# Mutating a minibinder against a PRORP pentacotripeptide-repeat region

The surface this binder covers is mostly helical, a patch of valine, leucine, alanine and proline side chains with charged residues nearby. It belongs to the pentacotripeptide-repeat region of a PRORP domain-containing protein from the grasses (Poaceae).

Target sequence: MRPSSAAAMAASGRRLLSVAAAATENTKFAVLVTPIRRLARAGRLADVDALVAPLVPSHPTAVISALSLVGLSDRASAILSTIPSPTAAHLNALLGPLLQRRRHAKLVPDLLDKHPSIPRDAATRCILAKSICITKGADDALHLLAGDEPPSLHLYTAIIDSYYKEKKPHRAEELWRDMVENHGIVPDAAAHNVRITYKSKKGTVEEVEELIRAMREEAGLKPDIVTYHALIQVLARHKRVDEAVELCKSFLEKEEESTVALKCRTYSYLVTMLCGEKRWSEAEDMFYEGVKRLKVADLGTVHKLVSGLKEAGKGRAARRVVVGLRKKFPDQFDGPWKVLEEAAGLTPGASNEEEEGEEEQELARTAASV

Starting minibinder, 63 residues: MTKKEIIKFLKKRFNLNPEDIEILKTLLEIFKGNHKKAVKIFLAIKEYSDDSKDSEKILKGIS

Predicted structure:
């Protein structure tokens, strides 16, 4: 039977609630992360301290998480030391953000050792495992499975993911079988996506489709945004670009704000692929669909599209792209996107109206859709 | 000055975009009893956001 699966479900439930609570609190104060980062880069650390000090009593995990995220983990650790009766949630707020960058991830074991009196939970062990995987490798993280009783789904998934990233799929699949067959742990969507993502990079379209079918039909799990991203990428890598574009258009229609960055990466990848194959009309279509749905664009991708259109003798199309973007994102053209004007051959200082010529109605429809 | 008056004054003085206004509102909420501190921090943020790494890149490309 599955007594270990009841414990795994309880640990998974606490982890999900902890993640959801942290995400809600961090979202409320997420507007401050960029300002904190800018002050830190300018050496204005006293201003950072003044900004966060009044938030510590009421929002300690948000403060700790924000400081850790921007590379001020020594300050986050100091604040953690001031909290009476600290919990694993406080500790995880210090440690979790360090996983965003390799150079920060190496700090996790030492910072964990600085707070030995704080009880660790399953999420703490998962963060430690991920840090070891990033800095040393999956083999060095295996001992952490012996410390769980029973081992958690998320701990297994972190190490399996690392084996795949190290191109050791045999070890990843051995560990998957151990998780499922020896411990009776039921994989969730995130675990399935680890396997699917690996096969999207190293396998065939048919292998990815079979894994998705098994996820949906045998495990009863709904494919999510990560699943579709992987399918789109494997299709494109295997020259099935028309199928990838069609799936991407459907994928972009989903209303999930937390996925905007992944969706932007996905459509940007396809635009770049279409440009490389000199399929300019389709590259423009994919680009306009992505901007229409997401209201974001990647500067590097736009630059490649505009430059490629101009070199292909499609200068009018290149100018239309930049004029449309200037109308949609005028503040960006006061900064780093200004280079697009030169790339498209726009007259410096010329208004959108001066650049529109005979395409006024088409441009107006494009501007209205943004 | 009230919170609304401060926002109106700084918006006009610096032609603040919506993102800047949201940052300012958040700071004024944090420092309810000390709006001067909120404004001081806001001006520090605004001053250094205009000296971004992109500004240095642009200047380097000109020279």
């Amino acid at each position: 039977m599955r007594p270990s699966s009841a414990a795994a479900m309880a640990a998974s439930g606490r982890r999900l609630l902890s993640v959801a609570a942290a995400a809600t609190e961090n979202t409320k104060f997420a507007v401050l992360v960029t300002p904190i980062r800018r002050l830190a880069r300018a050496g204005r650390l006293a201003d950072v301290d003044a900004l966060v000090a009044p938030l510590v009593p009421s929002h300690p995990t948000a403060v700790i998480s924000a400081l850790s995220l921007v590379g001020l983990s020594d300050r986050a650790s100091a604040i953690l030391s001031t909290i009476p009766s600290p919990t694993a949630a406080h500790l995880n707020a210090l440690l979790g953000p360090l996983l965003q960058r390799r150079r920060h991830a190496k700090l996790v074991p030492d910072l964990l050792d600085k707070h030995p009196s704080i009880p660790r939970d399953a999420a703490t062990r998962c963060i430690l495992a991920k840090s070891i995987c990033i800095t040393k490798g999956a083999d060095d993280a295996l001992h952490l499975l012996a410390g769980d009783e029973p081992p958690s789904l998320h701990l297994y998934t972190a190490i399996i993911d690392s084996y795949y990233k190290e191109k050791k799929p045999h070890r990843a699949e051995e560990l998957w079988r151990d998780m499922v067959e020896n411990h009776g742990i039921v994989p969730d969507a995130a675990a399935h996506n680890v396997r699917i993502t690996y096969k999207s990079k190293k396998g065939t379209v048919e292998e990815v489709e079979e894994l998705i079918r098994a996820m949906r039909e045998e495990a009863g799990l709904k494919p999510d945004i990560v699943t579709y991203h992987a399918l789109i990428q494997v299709l494109a890598r295997h020259k099935r670009v028309d199928e990838a574009v069609e799936l991407c258009k459907s994928f972009l229609e989903k209303e999930e704000e937390s996925t905007v960055a992944l969706k932007c990466r996905t459509y940007s990848y396809l635009v770049t692929m279409l440009c490389g194959e000199k399929r300019w009309s389709e590259a423009e279509d994919m680009f306009y669909e992505g901007v229409k749905r997401l209201k974001v664009a990647d500067l590097g991708t736009v630059h490649k599209l505009v430059s490629g259109l101009k070199e292909a003798g499609k200068g009018r199309a290149a100018r239309r792209v930049v004029v449309g973007l200037r109308k949609k994102f005028p503040d960006q053209f006061d900064g780093p996107w200004k280079v697009l004007e030169e790339a498209a051959g726009l007259t410096p200082g010329a208004s959108n109206e001066e650049e529109e010529g005979e395409e006024e109605q088409e441009l107006a429809r494009t501007a209205a859709s943004v | 000055m009230t919170k609304k008056e401060i926002i109106k004054f700084l918006k006009k003085r610096f032609n603040l975009n919506p993102e800047d206004i949201e940052i300012l509102k958040t700071l004024l909420e944090i420092f309810k009893g000390n709006h001067k501190k909120a404004v001081k921090i806001f001006l520090a943020i605004k001053e250094y956001s205009d000296d971004s790494k992109d500004s240095e890149k642009i200047l380097k490309g000109i020279s």

The binder meets this patch with helix 2, helix 3 and the loop between them. Each step mutates the parent sequence, meaning the best design so far. All structures and effects are computed, and none is confirmed by experiment.

## Step 1: Ile41Thr + Ser49Tyr

Binder Ile41, in helix 3, rests against target Ala50 and Leu51, while loop residue Ser49 has no lasting contact. The sequence containing both mutations is predicted to bind more loosely, so the parent stays. The variant has no reliable pose. A polar threonine may suit this nonpolar spot poorly, but the tyrosine could also be responsible.

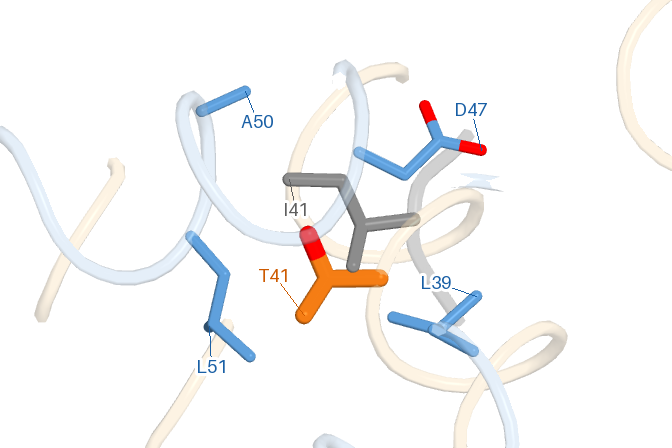
Ile41Thr laid onto the parent's pose near target Leu39, Asp47, Ala50 and Leu51, with the old side chain gray, the new one orange and target residues blue. Here and below, any dashes link polar atoms that lie close in one sampled model; only those that persist from model to model count as bonds in the text.

## Step 2: Thr26Phe

Thr26, in binder helix 2, touches target Val31 and Leu32. The mutation registers as a predicted affinity gain and enters the parent sequence. Phe26 keeps both partners and adds target Phe29, probably because its ring covers more nonpolar surface. The pose also shifts: binder Pro18 meets target Asp331, binder Ile45 reaches target Arg38, and binder Ile41 leaves target Leu51.

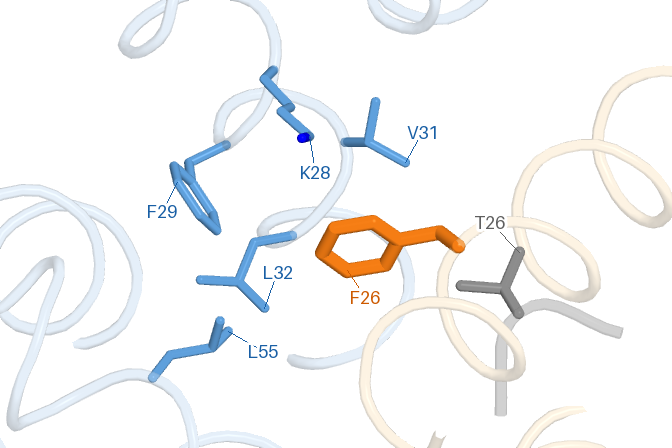
Thr26Phe with target Lys28, Phe29, Val31, Leu32 and Leu55.

## Step 3: Lys46Gln

Lys46, in binder helix 3, has no consistent partner on the target. Compared with the parent, glutamine produces tighter predicted binding and is kept. Gln46 only grazes target Arg38, so the benefit may come from removing a positive charge near that arginine. Binder Glu19 trades its salt bridge with Arg38 for a hydrogen bond to target Thr34, while binder Phe26 and Ile41 pick up target Leu55 and Leu51, respectively.

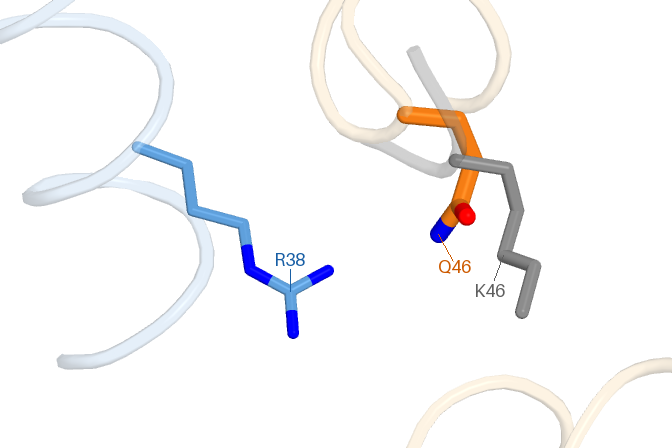
Lys46Gln beside target Arg38.

## Step 4: Phe31Leu + Asp50Gly

Both positions lie in binder loops. Phe31 leans on target Pro54, and Asp50 forms a salt bridge with target Arg44 while sitting near the like-charged target Asp47. Predicted binding deteriorates sharply, and the pair is dropped. No dependable pose emerges. Losing the ring, losing the salt bridge or adding glycine's flexibility could each contribute.

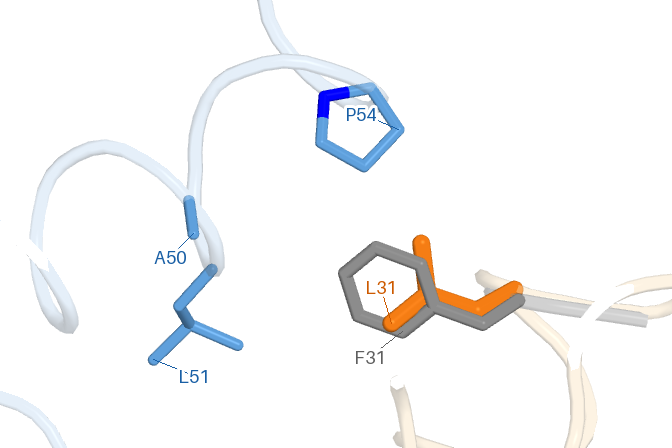
Phe31Leu laid onto the parent's pose near target Ala50, Leu51 and Pro54.

## Step 5: Ile23Pro

Ile23, in binder helix 2, sits against target Pro35. Modelled binding after this mutation is much weaker, so isoleucine stays. The variant cannot be placed with confidence. Proline probably gives up isoleucine's packing and, lacking a backbone amide hydrogen, may also disturb the helix.

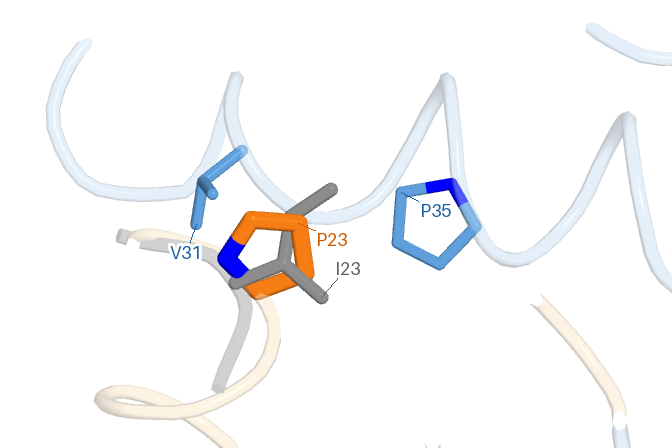
Ile23Pro laid onto the parent's pose near target Val31 and Pro35.

## Step 6: Ile30Leu

Binder Ile30, in helix 2, contacts target Leu55. Relative to the parent, leucine leaves the predicted association about the same and is not adopted. Leu30 touches target Pro54 as well as Leu55, but binder Phe26 loses Leu55, so the changes may cancel.

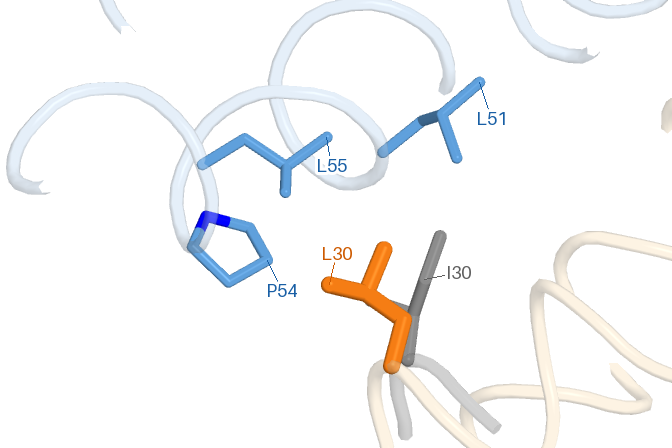
Ile30Leu with target Leu51, Pro54 and Leu55.

## Step 7: Asp20Leu + Asp50Asn

Binder Asp20, in helix 2, forms a salt bridge with target Arg38, as binder Asp50 does with target Arg44. The sequence containing both mutations is expected to bind more loosely and is set aside. Leu20 merely brushes Arg38, and Asn50 has no stable contact. Binder Glu19 and Ile41 also lose target Thr34 and Ala50, respectively. The missing salt bridges are a plausible cause, though their shares cannot be separated.

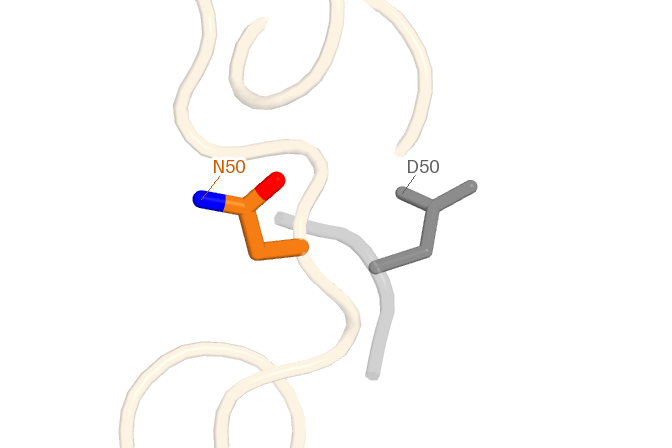
Asp50Asn with the parent laid onto the new pose and no target residue close enough to draw.

## Step 8: Glu19Ala

Glu19, in binder helix 2, hydrogen-bonds to target Thr34. The prediction flags an affinity loss, so glutamate remains. Ala19 makes no regular contact, and binder Ile41 slips off target Leu51. A methyl side chain cannot accept a hydrogen bond, which likely explains the loss.

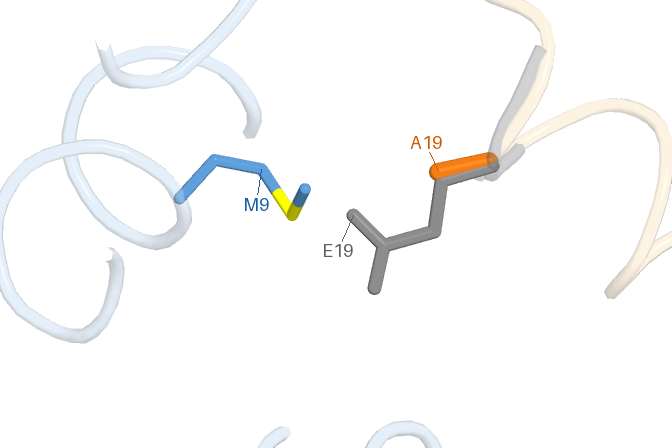
Glu19Ala with the parent laid onto the new pose and target Met9 drawn.

## Step 9: Pro18His

Pro18, early in binder helix 2, lies against target Asp331. Histidine produces roughly equivalent computed binding, and the parent is retained. His18 touches the same aspartate, suggesting that this contact does not require proline.

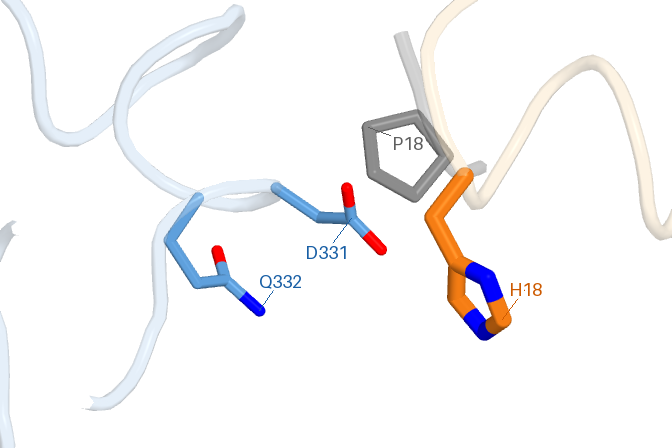
Pro18His with target Asp331 and Gln332.

## Step 10: Ile23Val

This mutation shortens binder Ile23, the helix 2 partner of target Pro35, by one carbon. Predicted binding deteriorates greatly, and the parent stands. There is no trustworthy pose to explain why. Since valine and proline both fare badly, the position may need isoleucine's full reach and shape.

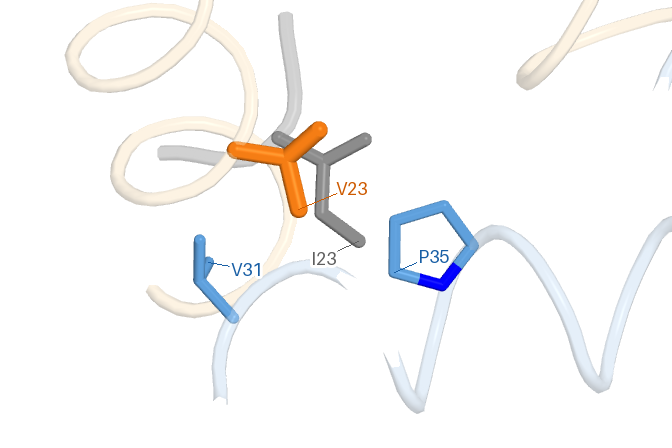
Ile23Val with target Val31 and Pro35.

## Step 11: Asn17Tyr + Ala44Tyr

Binder loop residue Asn17 has no persistent contact, while Ala44 in helix 3 nestles against target Arg44. Binding after these mutations is predicted to be far weaker, and neither is kept. The pose is uncertain. A tyrosine may not fit where alanine sits, although the change at position 17 could matter too.

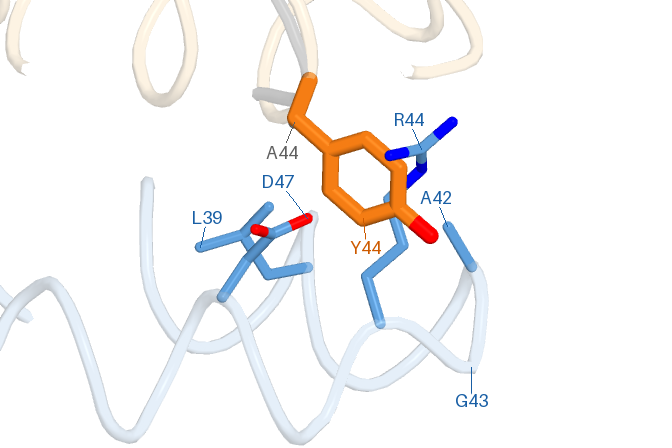
Ala44Tyr laid onto the parent's pose near target Leu39, Ala42, Gly43, Arg44 and Asp47.

## Step 12: Lys11Ser + Asp50Lys

Lys11, in binder helix 1, has no regular target partner, and binder Asp50 pairs with target Arg44. Relative to the parent, the mutations weaken the modelled association and are discarded. Neither new residue holds a contact. Binder Phe26 loses target Phe29 and Leu55, and binder Ile41 loses target Ala50. Glycine, asparagine and lysine all remove Asp50's negative charge, which points to the salt bridge, but none is tested alone.

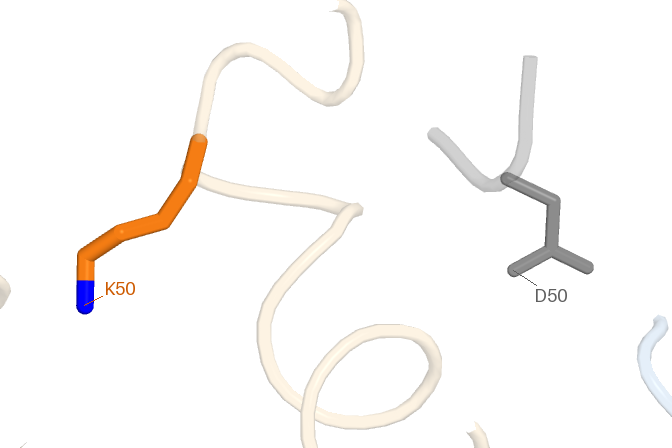
Asp50Lys with the parent laid onto the new pose and no target residue within drawing range.

## Step 13: Ile30Val + Ile45Val

Binder Ile30 in helix 2 touches target Leu55, and binder Ile45 in helix 3 covers target Pro35, Arg38 and Leu39. The sequence containing both valines is predicted to bind more tightly and becomes the parent. Val45 keeps the same partners, Val30 adds target Pro54, and binder Leu27 now reaches target Leu51. Binder Phe26 and Ile41 release target Leu55 and Leu51, respectively. Smaller side chains may let the helices settle more comfortably, though neither valine can be credited alone.

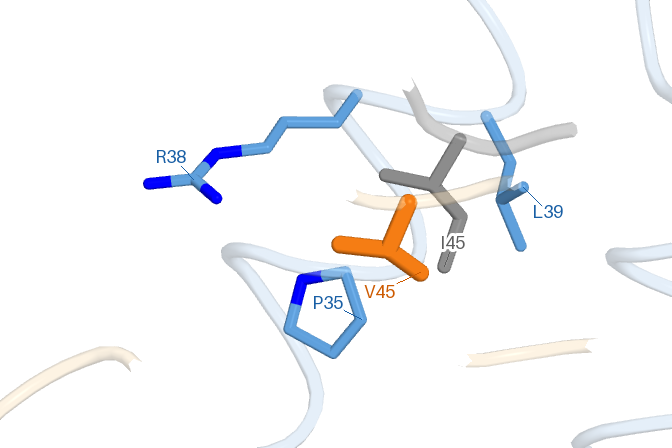
Ile45Val with target Pro35, Arg38 and Leu39.

## Step 14: Leu27Ile + Phe31Arg

Binder Leu27 in helix 2 contacts target Leu51, and loop residue Phe31 spans target Leu51 and Pro54. The prediction flags a large affinity loss, so the parent is unchanged. Ile27 scarcely reaches Leu51. Arg31 keeps Pro54 and hydrogen-bonds to the backbone of target Ala50, but gives up Leu51. The new bond apparently cannot repay the lost nonpolar packing.

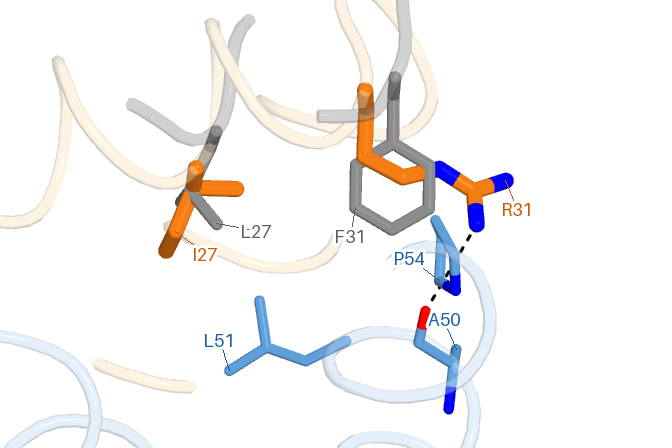
Phe31Arg and Leu27Ile with target Ala50, Leu51 and Pro54.

## What this target wants from a binder

The best design carries Thr26Phe + Ile30Val + Ile45Val + Lys46Gln. It is predicted to bind far better than the start, with a confidently modelled interface.

Final sequence: MTKKEIIKFLKKRFNLNPEDIEILKFLLEVFKGNHKKAVKIFLAVQEYSDDSKDSEKILKGIS

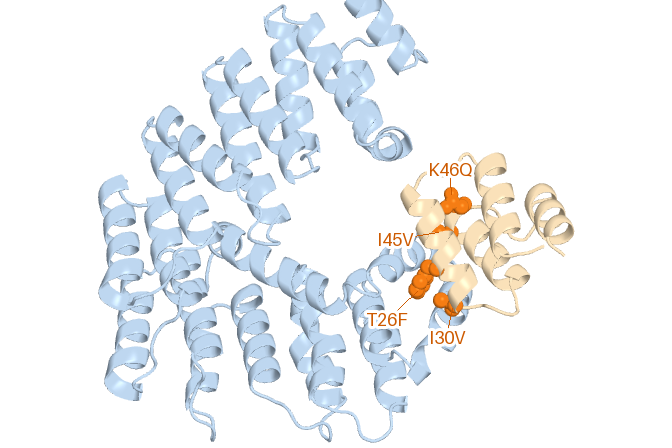
The whole final complex, with the target pale blue, the binder pale orange and side chains that differ from the start as orange spheres.

The predictions favor a closely fitted nonpolar core: binder Ile23 on target Pro35, and an aromatic ring at position 26 over target Phe29, Val31 and Leu32. Paired mutations also support valines at binder positions 30 and 45, and keeping Leu27, Phe31 and Ile41 around target Ala50, Leu51 and Pro54.

Around that core, they favor binder Glu19 for its hydrogen bond to target Thr34, and neutral glutamine over lysine at position 46. Less directly, they support binder Asp20 and Asp50 opposite target Arg38 and Arg44. Binder position 18 accepts proline or histidine.

The predictions argue against shortening binder Ile23 or Glu19. On the evidence of paired changes only, they also discourage polar side chains at binder positions 31 and 41, bulk at 44, and removing the acidic partners of the target's arginines.